The target is a Rap1a immunity protein domain-containing protein from Rhizobium: MSSIAVAVLLAVVTSKSPTGFTDAGLLIADCNSSSRQLVSGYVIGWLDKWNRDDFLARRGIAQSIPNVRAMTNWGYFGESVGVDICISPQLDPAKITGMFCDFLTHNPTLKDAPAEDVMNTFTRGNFLCDKQ

The starting antibody Fv, numbered sequentially along each chain, is: VH: EVKLEESGGGLVQPGGSMKLSCVASGITFSDRYMSWVRQSPEKGLEWVAEIRKEYQNYATHYAASVKGRFTISRDDSKSSVYLQMNNLRPEDTGIYYCTTSPGRFFGIDYWGQGTSLTVSS VL: DIVLTQSPASLAVSLGQRATISCRASESLRFDLINDLNWFQQRPGQPPKLLIYAASRLESGVPARFSGSGSGTDFSLNIHPMEEDDTAMYFCQQNYKVPYTFGGGTKLEIK

All structures and outcomes here are computed predictions, unverified by measurement.

Is binding impaired by changing VL Asp32 to Glu? Yes, it is predicted to be severely impaired. In CDR-L1, Asp32 hydrogen-bonds to target Thr121 and forms a salt bridge with target Arg124. Glu leaves no reliably modelled complex. Since the charge is unchanged, the extra methylene may misplace the carboxylate. The starting design remains the parent sequence.

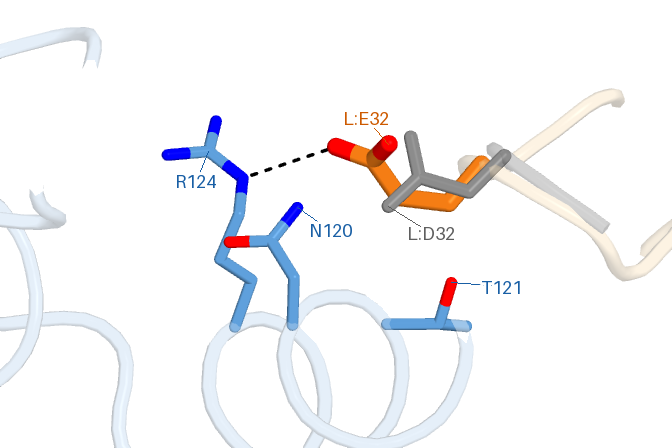
VL Asp32 (gray) to Glu (orange), with target Asn120, Thr121 and Arg124 in blue. In every panel, a dashed line is a polar contact in that particular model; the discussion ignores those that don't recur across predictions.

Does binding get worse or better with VH Tyr55 to Val and VH Ile108 to Met? Better, the prediction says, and both enter the parent sequence. In CDR-H2, Val55 keeps the tyrosine's contacts with target Leu91, Met99 and Phe127 and adds Lys95. A compact side chain may suit this largely hydrophobic patch. Neither residue at 108, in CDR-H3, steadily touches the target, but an indirect contribution remains possible.

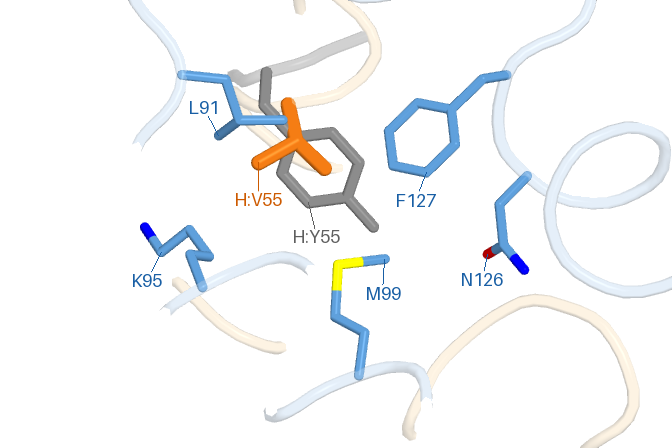
VH Tyr55 to Val, with target Leu91, Lys95, Met99 and Phe127.

What do VH Arg52 to Asn and VL Phe31 to Trp do to the strength of the complex? They are predicted to weaken it greatly, and are dropped. Arg52 in CDR-H2 only grazes target Gly125, while Phe31 in CDR-L1 rests against target Arg124 and Gly125. The variant cannot be placed with confidence. The larger ring may not fit, though either substitution could be responsible.

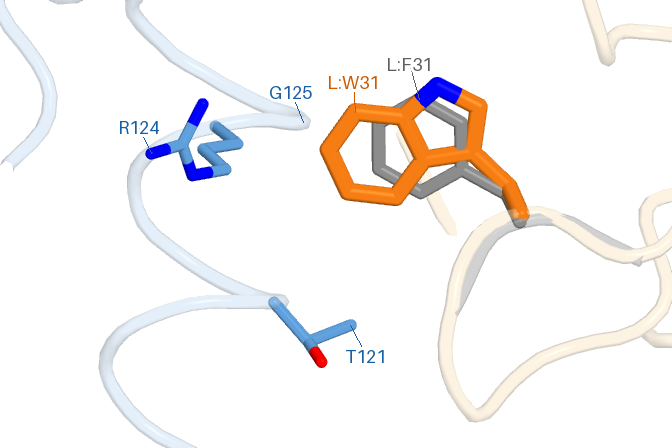
VL Phe31 to Trp, with target Thr121, Arg124 and Gly125.

Could VH Lys53 to Trp with VH Phe105 to Tyr weaken the interaction? Yes, a large loss is expected, so neither is kept. Lys53 in CDR-H2 merely brushes target Met99, whereas Phe105 in CDR-H3 nestles against target Phe103, Thr121 and Gly125. No dependable binding geometry remains. Burying a hydroxyl could be costly, as could adding bulk at 53.

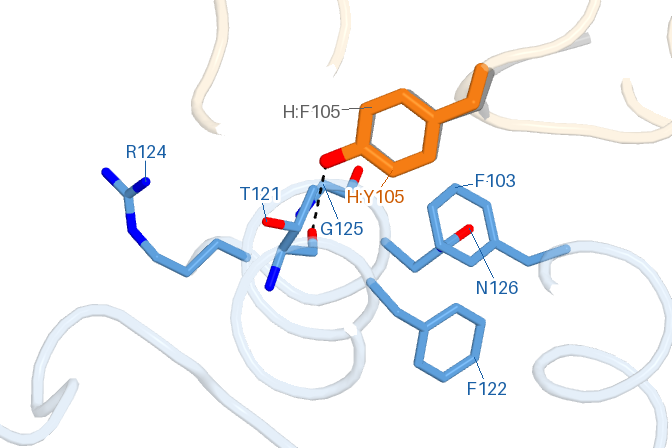
VH Phe105 to Tyr, with target Phe103, Thr121, Phe122 and Gly125.

If VH Lys53 to Gly were the only difference from the parent sequence, would binding remain the same? Yes, predicted binding is about the same, and Lys stays. The faint contact with target Met99 disappears. VH Asp31 gains a salt bridge to target Lys95 and VH Phe105 reaches target Phe122, but VH Gln56 loses its hydrogen bond to the backbone of target Asn126. These shifts may cancel.

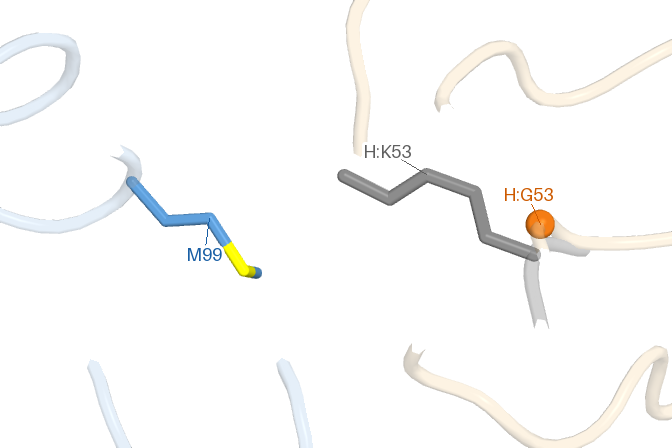
VH Lys53 to Gly, with target Met99.

Is binding impaired by VH Lys53 to Arg? No, it is predicted to be roughly preserved. Arg keeps the positive charge and only skims target Met99 and Asn126, apparently adding little to what Lys offers. The parent sequence is unchanged.

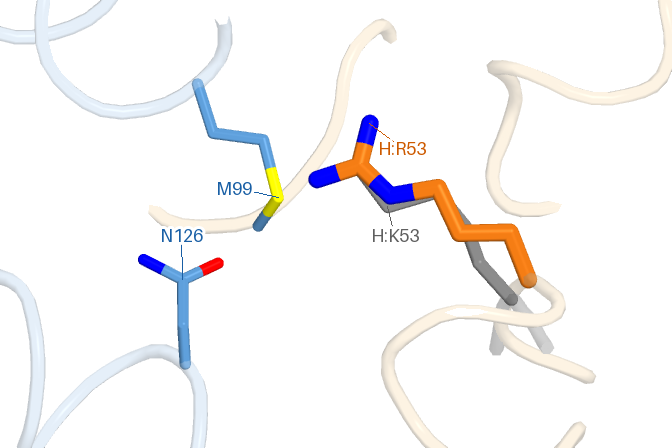
VH Lys53 to Arg, with target Met99 and Asn126.

Does binding get worse or better with VL Phe31 to Leu? Much worse, according to the prediction, so Phe stays. Without the ring lying against target Arg124 and Gly125, no convincing complex emerges. A flat aromatic face probably covers an arginine side chain and exposed glycine backbone better than a branched one can.

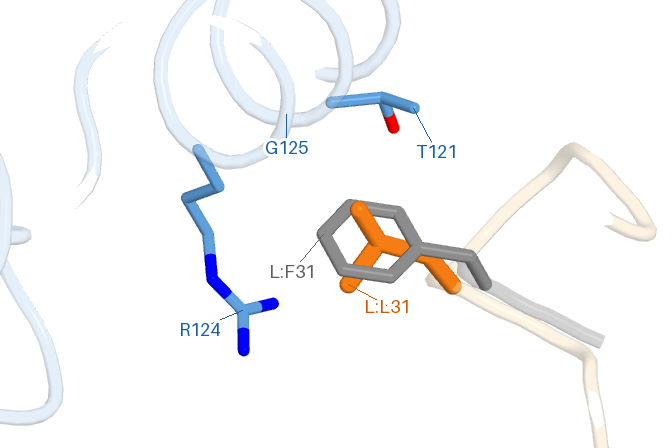
VL Phe31 to Leu, with target Thr121, Arg124 and Gly125.

What do VL Tyr53 to Ser and VL Arg57 to Val do to the strength of the complex? They are predicted to strengthen it, and both are carried forward. Framework Tyr53 hardly contacts target His106, whereas Ser hydrogen-bonds to it. In the parent sequence, Arg57 of CDR-L2 only brushes target His106 through Thr109, and Val lightly touches just His106 and Asn107. Smaller side chains may accommodate the histidine better, but this round does not separate their contributions.

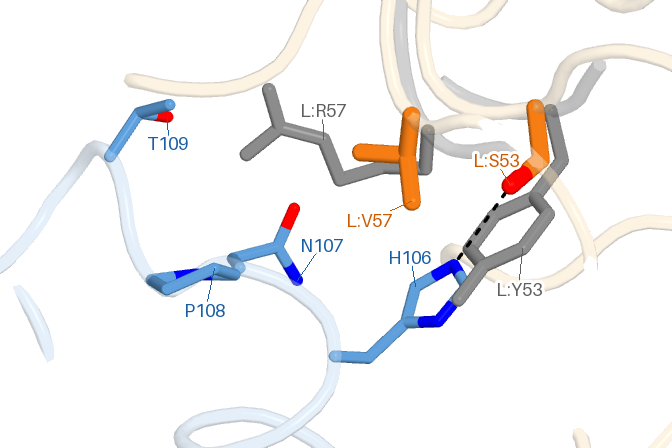
VL Arg57 to Val and VL Tyr53 to Ser, with target His106, Asn107, Pro108 and Thr109.

Could VL Phe31 to Leu weaken the interaction in this new parent sequence? Yes, weaker binding is again predicted, though the loss is smaller, and Phe stays. Leu keeps contact with target Arg124 but loses Gly125, while VH Phe105 picks up target Phe122. This supports the inference that the ring is valuable because it spans both Arg124 and Gly125.

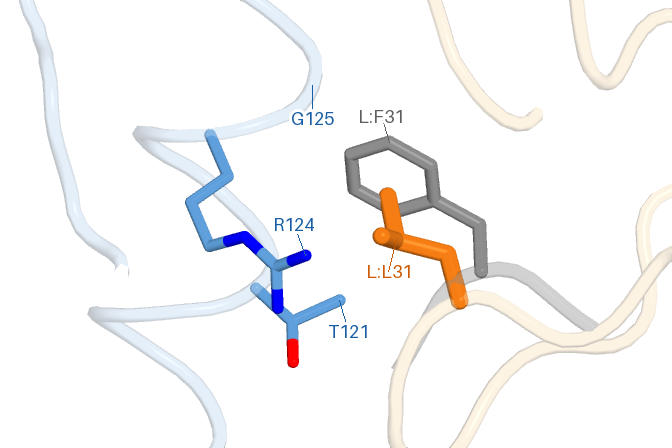
VL Phe31 to Leu, beside target Thr121, Arg124 and Gly125.

If VH Lys53 to Asn were the only difference, would binding remain the same? No, it is predicted to increase, and Asn joins the parent sequence. Lys only grazes target Met99 and Asn has no steady target contact, but VH Asp31 regains the starting design's salt bridge with target Lys95. The benefit may come through loop shape. Gly also restores that bridge without an overall gain, so the contacts explain this only partly.

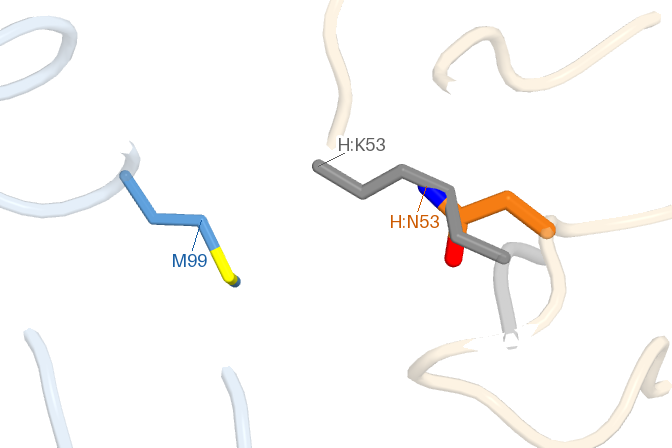
VH Lys53 to Asn, with target Met99.

Is binding impaired by VH Tyr33 to Met together with VL Leu33 to Met? Yes, modelled binding is impaired, and both are discarded. In CDR-H1, Met loses the tyrosine's marginal contact with target Asn126. In CDR-L1, Met meets target Leu110, Asp117 and Val118, just as Leu does. Other contacts even appear, including a hydrogen bond from VH Gln56 to target Asn126, so the contacts do not explain the decline. Methionine's flexibility may carry a cost.

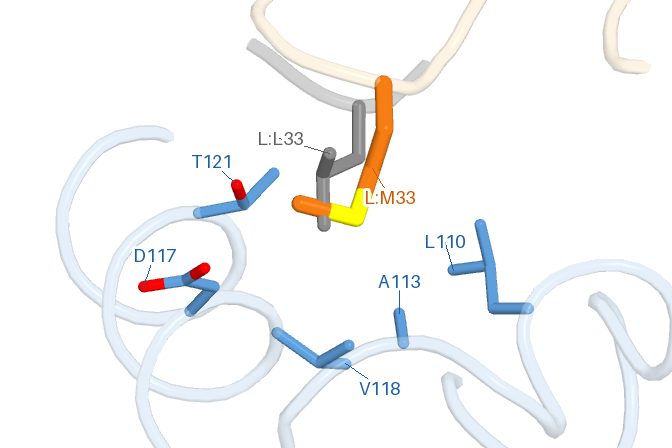
VL Leu33 to Met, with target Leu110, Ala113, Asp117 and Val118.

Does binding get worse or better with VH Phe105 to Ala and VL Ser53 to Arg? Far worse is the prediction, and the parent sequence stands. The pair removes the ring that meets target Phe103, Thr121 and Gly125 and the hydroxyl that bonds to target His106, leaving no trustworthy complex. Ala would plausibly leave a cavity, though its effect is not isolated.

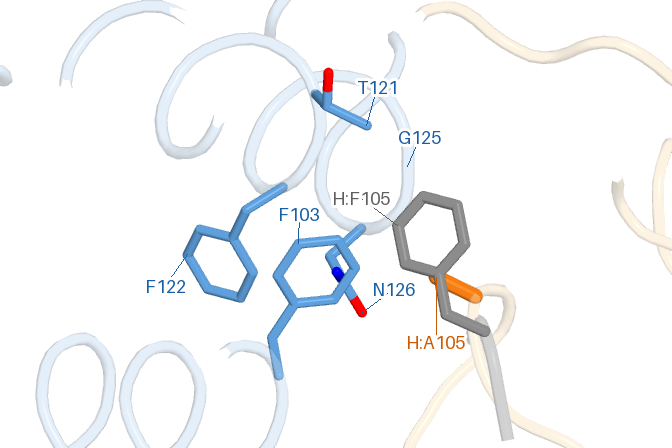
VH Phe105 to Ala, with target Phe103, Thr121, Phe122 and Gly125.

What do VH Phe105 to Trp and VL Asp32 to Thr do to the strength of the complex? They are expected to weaken it sharply, and neither is retained. Trp keeps the phenylalanine's partners, adds target Phe122 and hydrogen-bonds to target Asn126, while VH Arg104 and VL Ile34 also gain contacts. Thr hydrogen-bonds to target Thr121 but forfeits the salt bridge with Arg124. The lost charge or strain from the bigger ring may outweigh all these additions.

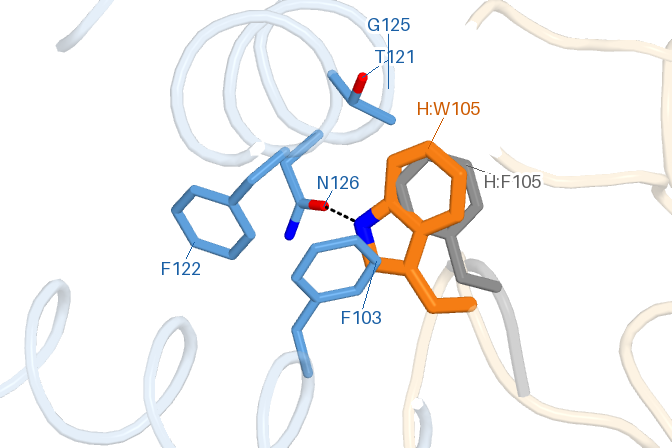
VH Phe105 to Trp, with target Phe103, Thr121, Phe122, Gly125 and Asn126.

Could VL Asp32 to Ser with VL Ser53 to Arg weaken the interaction? Yes, computed binding is weaker, so the parent sequence is kept. Ser32 hydrogen-bonds to target Thr121, and Arg53 to target Asn107 and the backbone of His106, but the salt bridge with target Arg124 is again missing. Hydrogen bonds may be a poor exchange for that charge pair, although Arg53 could bring its own penalty.

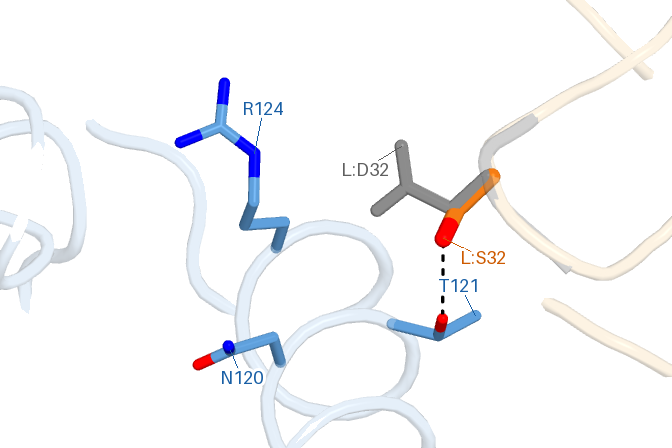
VL Asp32 to Ser, with target Asn120, Thr121 and Arg124.

The best design, predicted to bind far better than the start, combines VH Lys53 to Asn, Tyr55 to Val and Ile108 to Met with VL Tyr53 to Ser and Arg57 to Val.

Its sequence is: VH: EVKLEESGGGLVQPGGSMKLSCVASGITFSDRYMSWVRQSPEKGLEWVAEIRNEVQNYATHYAASVKGRFTISRDDSKSSVYLQMNNLRPEDTGIYYCTTSPGRFFGMDYWGQGTSLTVSS VL: DIVLTQSPASLAVSLGQRATISCRASESLRFDLINDLNWFQQRPGQPPKLLISAASVLESGVPARFSGSGSGTDFSLNIHPMEEDDTAMYFCQQNYKVPYTFGGGTKLEIK

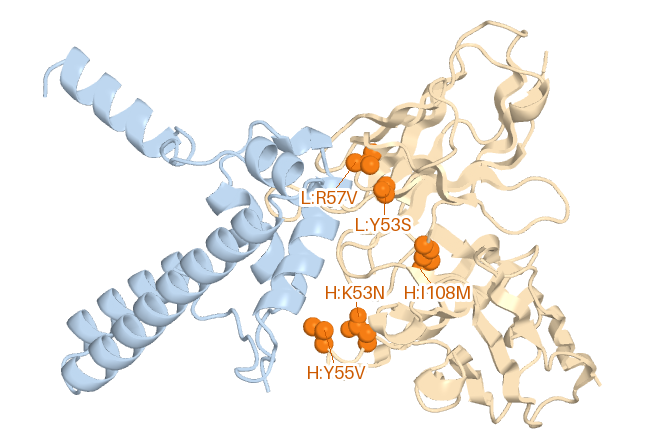
The final complex, with the target pale blue, the binder pale orange and side chains that differ from the start as orange spheres.

Against this target, the predictions favor Phe at VH 105 and VL 31, both lying against the target helix around Gly125, and Asp at VL 32 to pair with target Arg124. Around that core they favor aliphatic side chains on the hydrophobic patches: Val at VH 55 against target Leu91, Met99 and Phe127, and Leu at VL 33 against target Leu110 and Val118. Near target His106 they prefer the small pair VL Ser53 and Val57. Asn at VH 53 appears to help indirectly, with VH Asp31 bridging to target Lys95.

The predictions argue against replacing either core phenylalanine and against lengthening or neutralizing VL Asp32. Every variant that does so fares worse, even when it gains contacts, although only VL 31 and VL 32 have that support from single substitutions.